# Mutating an antibody Fv against a Spirochaetaceae molybdopterin oxidoreductase

Target (possibly a single domain of the enzyme): MTKNMTCIACPRGCLLTVTEENSNVTVKGNQCKKGISYGKQEILQPLRMLTTTVKTTHTVYPRVSVCLSKDIPLEDISKYLEVVNNITINENCIPGDILYKNILNKGVDLIATGEIKYDKK

Starting Fv: VH: EVQLQQSGAELVKPGASVKLSCTASGFTYTNYYSHWVKQRPEQGLEWIGRIRLKRGETKYDPKFQGKATITADTSSNSAYLQLSSLTSEDTAVYYCSRQVVFDPEFYWGQGTLVTVSA VL: DIQMTQSPSSLSASLGGKVTITCKASQDIINFLAWYQHKPGKGPRLLIHYAILLEPGIPSRFSGSGSGRDYSFSISNLEPEDIATYYCLQFYGTYTFGGGTKLEIK

A model of the two together, with the target as the first chain:
């Protein structure tokens, strides 16, 4: 498999040609070693940041915004969403709160990016 | 490791108030609940309420609203339970506990006996 | 007041077998339920969070299910280290433990 991509690992923005055969990866067009590492990572296991929402018990705000603490493999997004979809917030939270630790035993945490406040009654 | 130390036993008269303390030691994440639980020997465990330590947010079981006041002092890593208008029904062992918010695991103190006697 | 009824209070099972423990809440707790393992001389160990989510490092032979008021916890392929007392905990606004289940393996 061969892909052309723009390297974003340094300001040069090299156009890379990345070839993969049986997990052997060749990178051409790089002007520095960072281009080799970037090309290998992107063709072998592309990483993405997941941002989404999680359920709440709040009567007005049924969901709150969240993100993951680090990038995850693109192929794993649906697995992470399955975990997130089983979490419900029933407490006040503010941005930066860790809502669930170590998803899928990968060292990835679920972090609030929004706020929920419950009215007292 | 988190360790919780509660204040000593109290012998108090009906109608008085008492303030119990619970101090944690060790490095702690700041996002804790501190809980208080009442245990009478023949009546099981009753959750009184909690405070989110750094934010000061409280929640009480309705049975204890007006009876119990939970406060915290983040500089000393302490939580407090004040019980007012004491009656014989308030004689019990009172436990504090700490819980990382969103984590159901609890750390427990040793308990404080409060005896209300004329 | 949310009451938790845990059944059975004790179990005896063979190595490699499967056991199931149940907890019934007095009201809908919308999966605000956890399962704990407690061994003598150690603190409780969290196994399952939100009724079904396996905690990191816990073997997949442990599982949870249920919804509403009715929840189940199962251990398959029983191993000697599974000898313990197991508890459910509801954490829907308040906190209530079930009565516990002692597991013996023969």
């Amino acid at each position: 498999m061969t892909k052309n991509m723009t390297c974003i690992a340094c300001p040069r923005g090299c156009l890379l040609t990345v070839t993969e055969e049986n997990s052997n990866v060749t990178v051409k067009g790089n002007q520095c070693k960072k281009g080799i590492s970037y090309g290998k990572q992107e063709i072998l296991q592309p990483l993405r940041m997941l941002t989404t929402t999680v359920k709440t018990t709040h009567t007005v705000y049924p969901r709150v915004s969240v993100c993951l603490s680090k990038d995850i493999p693109l192929e794993d997004i649906s697995k992470y969403l399955e975990v997130v979809n089983n979490i419900t917030i029933n407490e006040n939270c503010i941005p930066g709160d860790i809502l669930y630790k170590n998803i899928l035993n990968k060292g990835v945490d679920l972090i609030a990016t929004g706020e929920i406040k419950y009215d007292k009654k | 490791e988190v360790q919780l130390q509660q204040s000593g036993a109290e012998l108090v008269k009906p109608g008085a108030s008492v303030k119990l303390s619970c101090t944690a030691s060790g490095f702690t994440y700041t996002n804790y609940y501190s809980h208080w639980v009442k245990q009478r020997p023949e009546q099981g465990l009753e959750w009184i309420g909690r405070i989110r330590l750094k934010r000061g947010e409280t929640k009480y079981d309705p049975k204890f609203q007006g009876k119990a006041t939970i406060t915290a002092d983040t500089s000393s890593n302490s939580a407090y339970l004040q019980l007012s208008s004491l009656t014989s029904e308030d004689t019990a062992v009172y436990y504090c506990s700490r819980q990382v918010v969103f984590d159901p695991e609890f750390y427990w103190g040793q308990g404080t006996l409060v005896t209300v006697s004329a | 007041d949310i009451q938790m009824t845990q059944s059975p209070s004790s179990l005896s099972a063979s190595l490699g077998g499967k056991v199931t423990i149940t907890c019934k809440a007095s009201q809908d707790i919308i999966n605000f339920l956890a399962w704990y393992q407690h061994k003598p001389g150690k603190g409780p160990r969290l196994l399952i969070h939100y009724a079904i989510l396996l905690e990191p490092g816990i073997p997949s032979r442990f599982s949870g299910s249920g919804s509403g008021r009715d929840y189940s916890f199962s251990i398959s392929n029983l191993e000697p280290e599974d000898i313990a007392t197991y508890y459910c905990l509801q954490f829907y606004g308040t906190y209530t433990f079930g009565g516990g289940t002692k597991l013996e393996i023969k």

The site lies mostly in loops of the target: Thr57, Ile87 through Ile94, Asp97 through Asn102, and Asn105. Target Val83 and Asn86 add a helical edge. The surface mixes hydrophobic side chains with polar and charged ones.

All structures here are computed, and every gain, loss or tie is likewise a computational estimate, not a measurement. HC and LC mark the binder's heavy and light chains, each numbered sequentially from its first residue. Every mutant is built on the best design so far, the incumbent, and compared with it. The first incumbent is the starting Fv, which cannot be placed on the target with confidence.

## HC Lys54→Arg

Predicted affinity rises, and this mutant becomes the incumbent. With lysine at this CDR-H2 position there is no dependable pose to inspect. With arginine there is one, in which the side chain lies against target Ile94 and forms a salt bridge with target Asp97.

Both residues are positive, so charge alone is not the explanation. Arginine's flat guanidinium group can rest on a hydrophobic neighbor while donating hydrogen bonds to a carboxylate, which plausibly suits this pair of target residues.

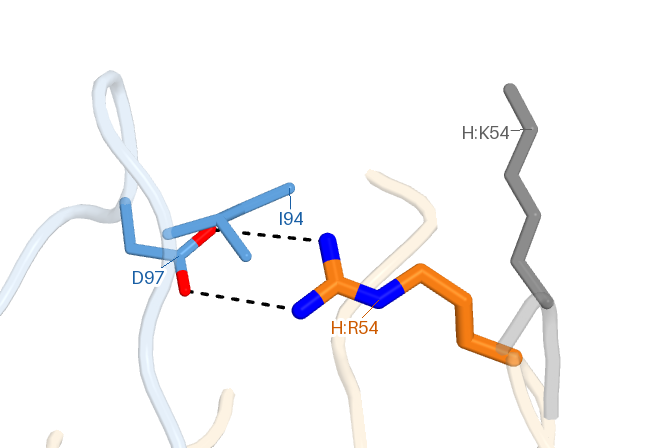
HC Lys54→Arg beside target Ile94 and Asp97, with the old side chain in gray, the new one in orange and target residues in blue. Only one of the repeated predictions is pictured each time, with dashes for its possible hydrogen bonds; the discussion ignores those that don't recur across predictions.

## LC Ile52→Gln

This mutant is predicted to bind worse. In the incumbent, CDR-L2 Ile52 sits against target Asn86 at the helical edge, whereas the glutamine mutant has no reliable pose. An amide might seem a natural partner for asparagine, but the compact, branched isoleucine probably provides a fit that a flexible polar chain cannot. Ile52 stays.

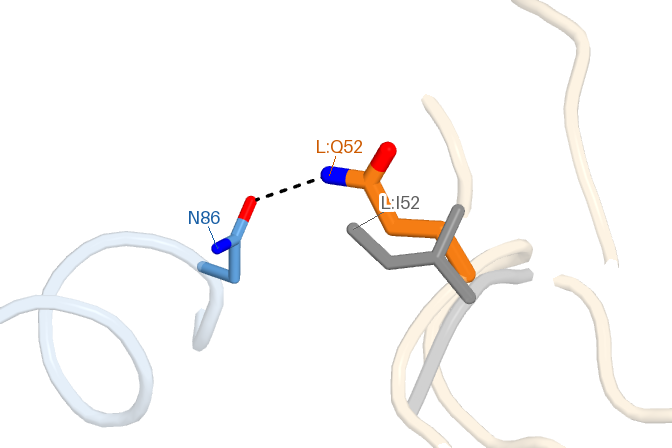
LC Ile52→Gln shown with target Asn86.

## HC Asp103→Pro

Predicted affinity falls sharply. Asp103, in CDR-H3, rests against target Lys101, and with proline the Fv no longer docks convincingly. Proline removes the negative charge, but it also removes a backbone NH and restricts the backbone's angles. A distorted CDR-H3 is therefore a reasonable suspect, and the mutation is dropped.

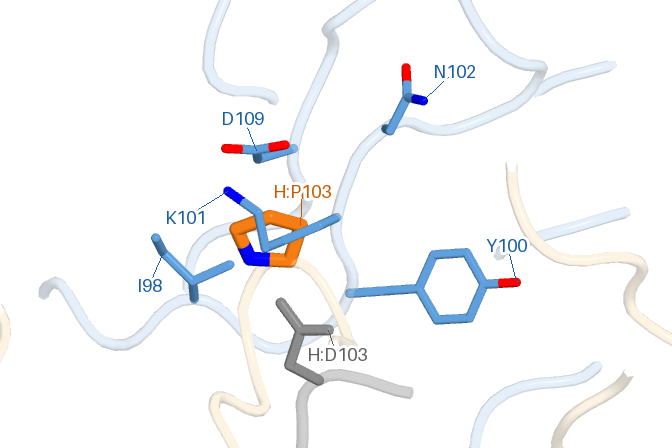
HC Asp103→Pro, with the mutant laid onto the incumbent's pose, near target Ile98, Tyr100, Lys101 and Asn102.

## HC Phe102→Trp

The mutation is predicted to destabilize the complex severely. Phe102 of CDR-H3 nestles among target Ile89, Glu91, Cys93 and Leu99, a largely hydrophobic patch. Tryptophan keeps the aromatic character, yet leaves no trustworthy pose. The likely reading is that this patch is selective for shape and the larger indole does not fit. The incumbent keeps its phenylalanine.

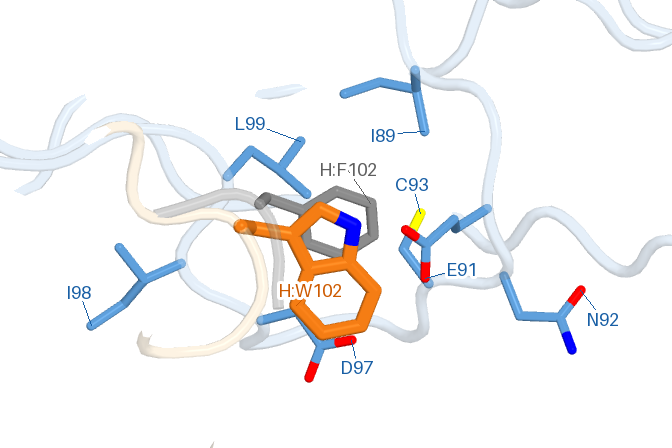
HC Phe102→Trp among target Ile89, Glu91, Cys93 and Leu99.

## HC Tyr29→Arg

Here the prediction is for worse binding, so the incumbent stands. Tyr29 in CDR-H1 only grazes target Ile98, but the arginine mutant loses its well-defined placement. So light a contact hardly explains the result. The tyrosine may help shape its own loop in this background.

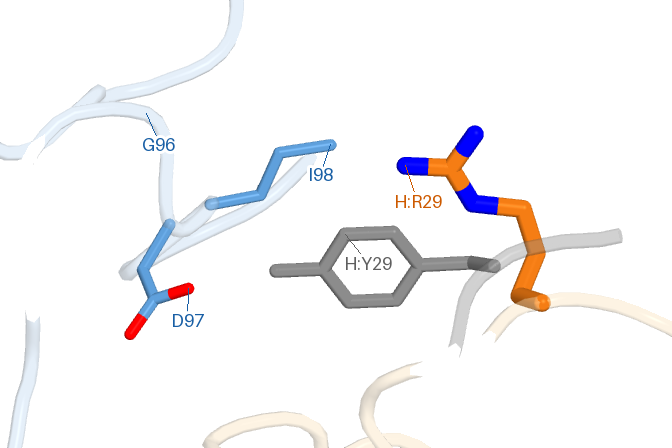
HC Tyr29→Arg near target Gly96, Asp97 and Ile98.

## HC Arg55→Tyr

Predicted affinity rises substantially, and this mutant takes over as the incumbent. Arg55 in CDR-H2 makes no lasting contact with the target, and the tyrosine merely brushes target Ile94.

That is too little to account for so large a gain. One possibility is that removing the arginine matters more than adding the ring, since HC Arg50, Arg52 and Arg54 already crowd this region with positive charge.

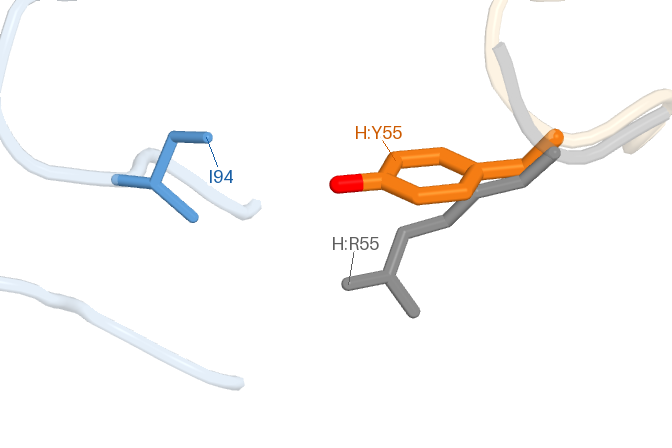
HC Arg55→Tyr next to target Ile94.

## HC Val100→Ser

This mutant is predicted to bind far worse and is discarded. Val100 has no consistent contact with the target, yet with serine the pose becomes uncertain. No lost contact explains this. A β-branched hydrophobic residue could be bracing CDR-H3 so that HC Phe102 is presented properly, a job that a small polar serine would do poorly.

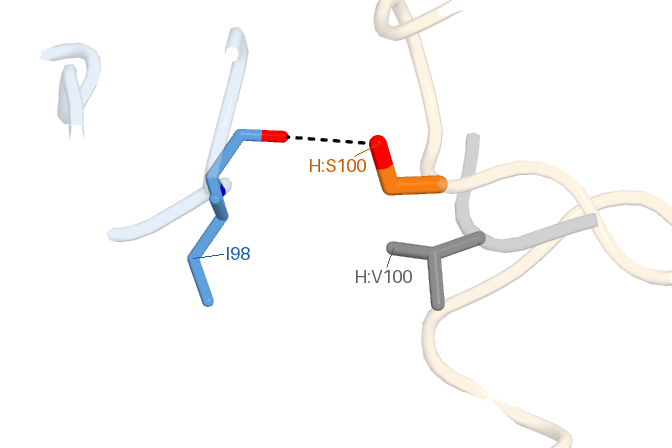
HC Val100→Ser with target Ile98.

## LC Ile30→Ser

Predicted affinity falls. Ile30 in CDR-L1 just reaches target Thr57, while the shorter serine makes no steady contact. The lost touch is small, but the result suggests that some side-chain bulk is useful at this rim of the interface. Isoleucine is retained.

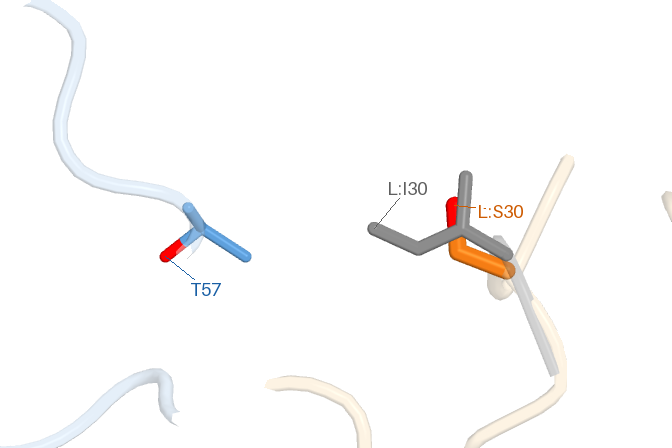
LC Ile30→Ser near target Thr57.

## HC Asn31→Pro

The complex is predicted to be strongly destabilized. Asn31 in CDR-H1 makes only glancing contact with target Asp97, and the proline mutant has no credible pose. Since little direct contact is at stake, the more likely cause is proline's constraint on the loop backbone. The incumbent is unchanged.

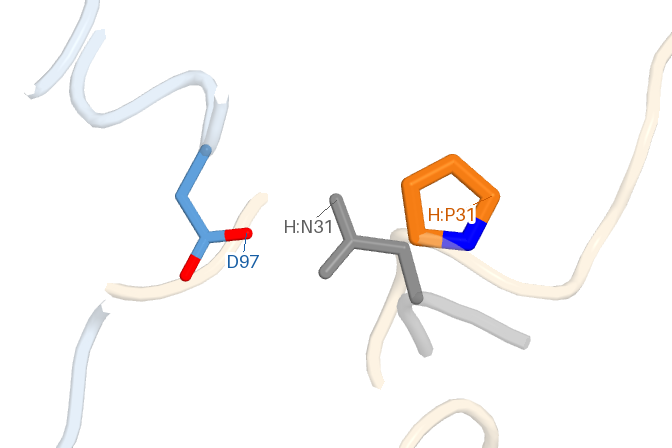
HC Asn31→Pro near target Asp97.

## HC Tyr29→Arg / LC Phe32→Leu

The double mutant is predicted to bind better and becomes the incumbent, with both mutations carried forward. HC position 29 has no steady target contact as either tyrosine or arginine. In CDR-L1, Phe32 lies against target Thr57, Thr88 and Asn90, whereas the smaller leucine keeps only Asn90. The hydrogen bond from LC Glu55 to target Tyr100 also disappears.

These changes are all losses, so the contacts do not explain the gain. It is tempting to credit the leucine, because HC Tyr29→Arg alone was unfavorable. That test used an earlier incumbent, however, and the leucine is never tried alone, so the credit belongs to the pair.

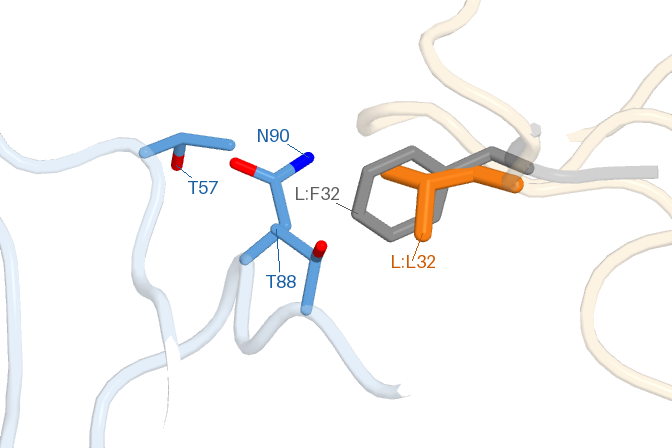
LC Phe32→Leu with target Thr57, Thr88 and Asn90.

## HC Arg54→Tyr / HC Phe102→Gly

Predicted affinity drops steeply, and neither mutation is kept. Tyr54 holds neither the arginine's salt bridge to target Asp97 nor its contact with target Ile94. Gly102 leaves the patch around target Ile89, Glu91 and Cys93 uncovered and only skims target Leu99.

CDR-H2 finds new partners. HC Arg52 trades its salt bridge with target Glu91 for one with Asp97, and HC Tyr55 moves from target Asn92 to Ile94. HC Glu57 leaves target Glu91 and hydrogen-bonds to Asn92. These replacements apparently fail to compensate, though the loss cannot be divided between the two mutations.

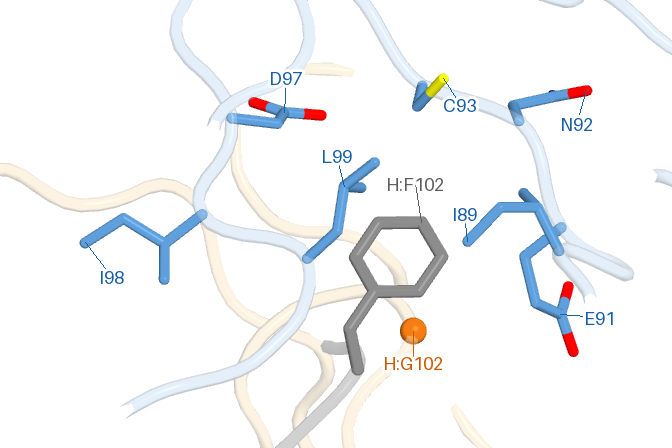
HC Phe102→Gly among target Ile89, Glu91, Cys93 and Leu99.

## LC Ile30→Gln

Predicted affinity is essentially unchanged, so the incumbent stays. Isoleucine lightly touches target Thr57 and Thr88, and glutamine does the same while also reaching target Lys55. Elsewhere, LC Leu32 gains contact with target Thr88, and HC Asp103 stops packing against target Lys101. Together with the serine result, this suggests that reach matters more than hydrophobicity at LC position 30.

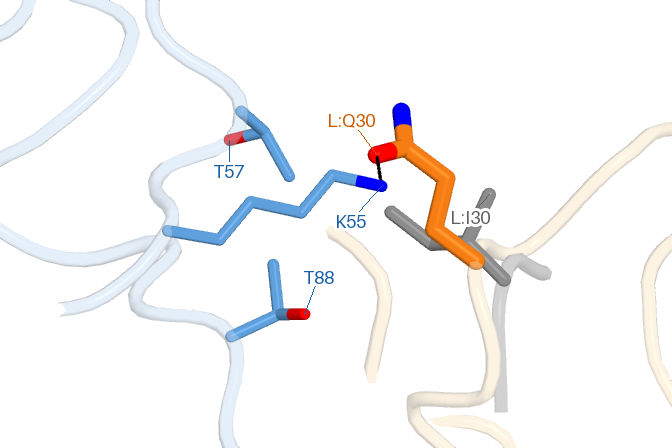
LC Ile30→Gln with target Lys55, Thr57 and Thr88.

## LC Gly93→Ser

This mutant is predicted to bind about as well as the incumbent and is not adopted. Gly93 in CDR-L3 skims target Asn90 and Glu91, while serine has no persistent contact. LC Phe91 and Tyr92 gain backbone hydrogen bonds to target Asn90, but Tyr92 loses its packing there. HC Glu57 also no longer sits near the like charge of target Glu91. The changes look favorable on paper, yet seem to amount to an even trade.

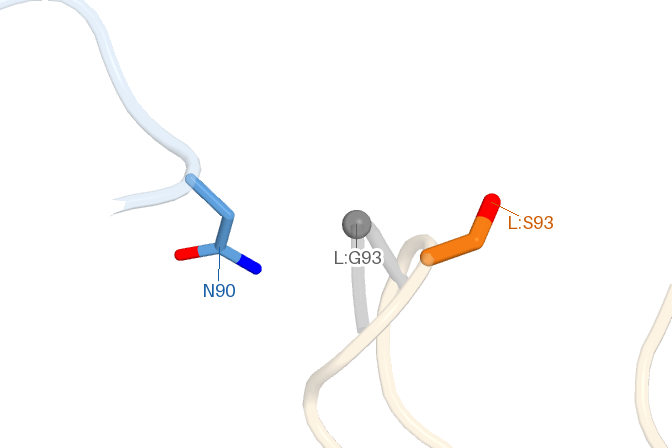
LC Gly93→Ser near target Asn90.

## LC Leu53→Tyr

The mutant is predicted to bind much worse. Leu53 in CDR-L2 spans target Asn86 and Tyr100. Tyrosine contacts target Val83 and Asn86 and hydrogen-bonds to the latter, but gives up Tyr100.

Its neighbors lose packing too: LC Leu32 with target Asn90, LC Tyr50 with target Thr88, and LC Ile52 with target Asn86. The larger ring probably unseats the light chain, at a cost the new hydrogen bond cannot repay. Leu53 remains.

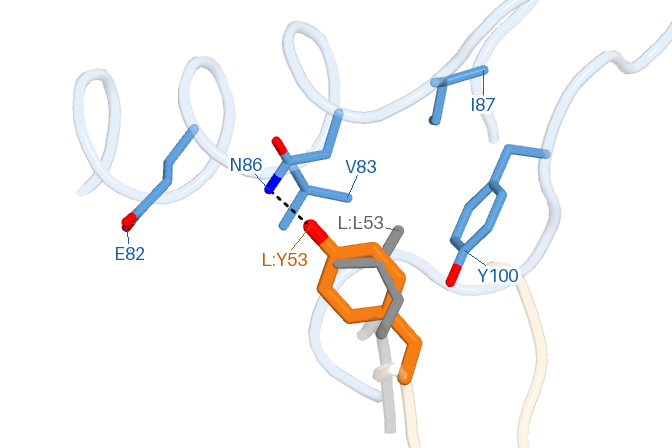
LC Leu53→Tyr with target Val83, Asn86 and Tyr100.

## HC Asp103→Val / LC Pro56→Ser

The predicted stability of the complex hardly moves, and the incumbent holds. HC Val103 still lies against target Lys101 but cannot form the salt bridge that aspartate makes in this incumbent. LC Pro56 rests on target Asn102 and Asn105. Serine hydrogen-bonds to the backbone of both and to the Asn102 side chain, while keeping contact with Asn105. LC Glu55 regains its hydrogen bond to target Tyr100, and HC Tyr55 leaves target Asn92.

The new hydrogen bonds may offset the lost salt bridge, or both mutations may be nearly neutral. Either way, the charge at HC 103 is dispensable in this pairing, which fits a backbone explanation for the earlier proline result.

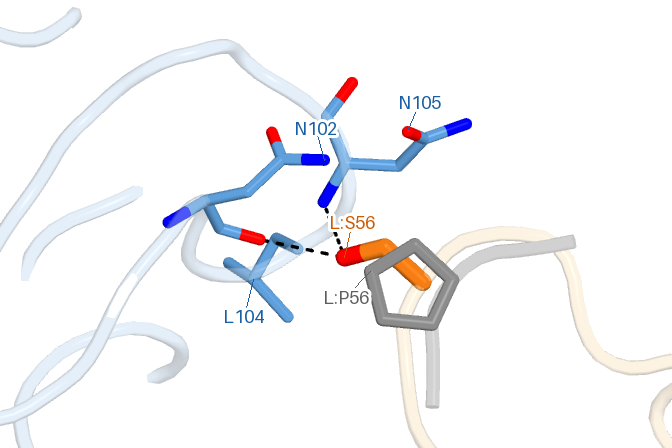
LC Pro56→Ser with target Asn102, Leu104 and Asn105.

## HC Glu57→Gln / HC Phe102→Ile

A large fall in affinity is predicted, and the pair is rejected. Glu57 in CDR-H2 sits close to target Glu91, so a neutral glutamine could in principle ease repulsion. Isoleucine keeps position 102 hydrophobic, but may not cover target Ile89, Glu91, Cys93 and Leu99 as the flat ring does.

The mutant has no dependable pose in which to check either idea. Position 102 is the natural suspect given its other replacements, but the glutamine's effect remains unknown.

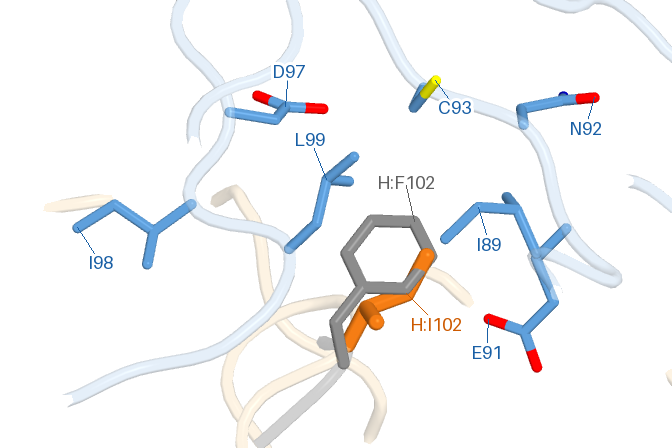
HC Phe102→Ile among target Ile89, Glu91, Cys93 and Leu99.

## HC Tyr55→Ser / LC Glu55→Gln

Predicted affinity stays about level, leaving the incumbent in place. HC Ser55 loses the tyrosine's contact with target Asn92. LC Gln55 hydrogen-bonds to target Tyr100, which the glutamate only grazes. HC Phe102 gains contact with target Asp97, while HC Arg54 loses its packing against target Ile94. HC Arg52 loses its salt bridge to target Glu91, and HC Glu57 is no longer close to that residue.

The tie fits the idea that HC position 55 mainly benefits from shedding arginine, although the LC mutation could be masking a cost.

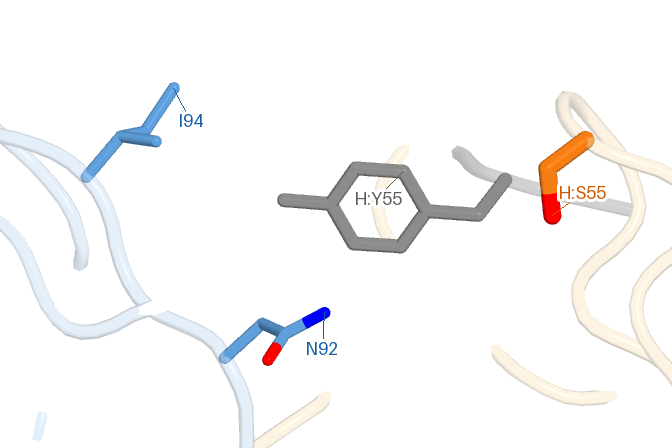
HC Tyr55→Ser near target Asn92 and Ile94.

## The resulting design

The best design overall carries HC Tyr29→Arg / HC Lys54→Arg / HC Arg55→Tyr / LC Phe32→Leu. It is predicted to bind far better than the starting Fv, and its modelled interface is moderately confident.

Final Fv: VH: EVQLQQSGAELVKPGASVKLSCTASGFTRTNYYSHWVKQRPEQGLEWIGRIRLRYGETKYDPKFQGKATITADTSSNSAYLQLSSLTSEDTAVYYCSRQVVFDPEFYWGQGTLVTVSA VL: DIQMTQSPSSLSASLGGKVTITCKASQDIINLLAWYQHKPGKGPRLLIHYAILLEPGIPSRFSGSGSGRDYSFSISNLEPEDIATYYCLQFYGTYTFGGGTKLEIK

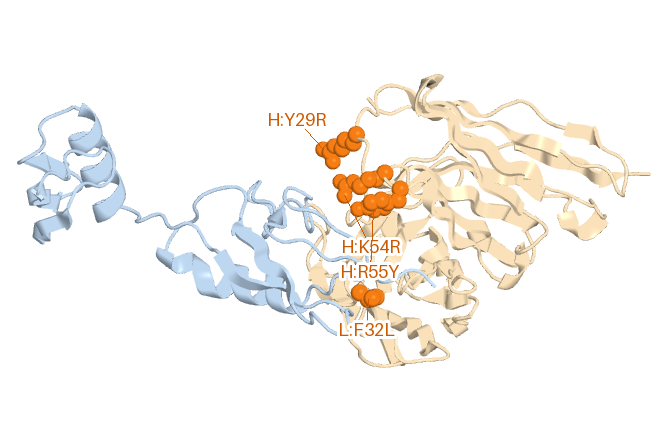
The whole final complex, with the target in pale blue, the binder in pale orange and the side chains that differ from the start as orange spheres.

## What this target wants from a binder

The predictions favor phenylalanine at HC 102, covering target Ile89, Glu91, Cys93 and Leu99, and arginine at HC 54, pairing with target Asp97 while lying against Ile94. Target Glu91 also takes salt bridges from HC Arg50 and Arg52 and a hydrogen bond from HC Tyr33, though these positions are untested. HC 55 does better uncharged than as arginine.

On the light chain, the predictions favor aliphatic Ile52 and Leu53 against target Asn86, with Leu53 also reaching target Tyr100. The untested LC His49 and Tyr50 flank that same tyrosine, and LC Leu32 and Tyr92 meet target Asn90. LC 30 accepts a polar side chain, apparently provided it is long enough.

The predictions argue against replacing HC Phe102, putting proline at HC 31 or 103, or swapping HC Val100 for serine. They also disfavor glutamine at LC 52 and tyrosine at LC 53. Extra hydrogen bonds bring no predicted gain in these mutants when existing packing is lost along the way.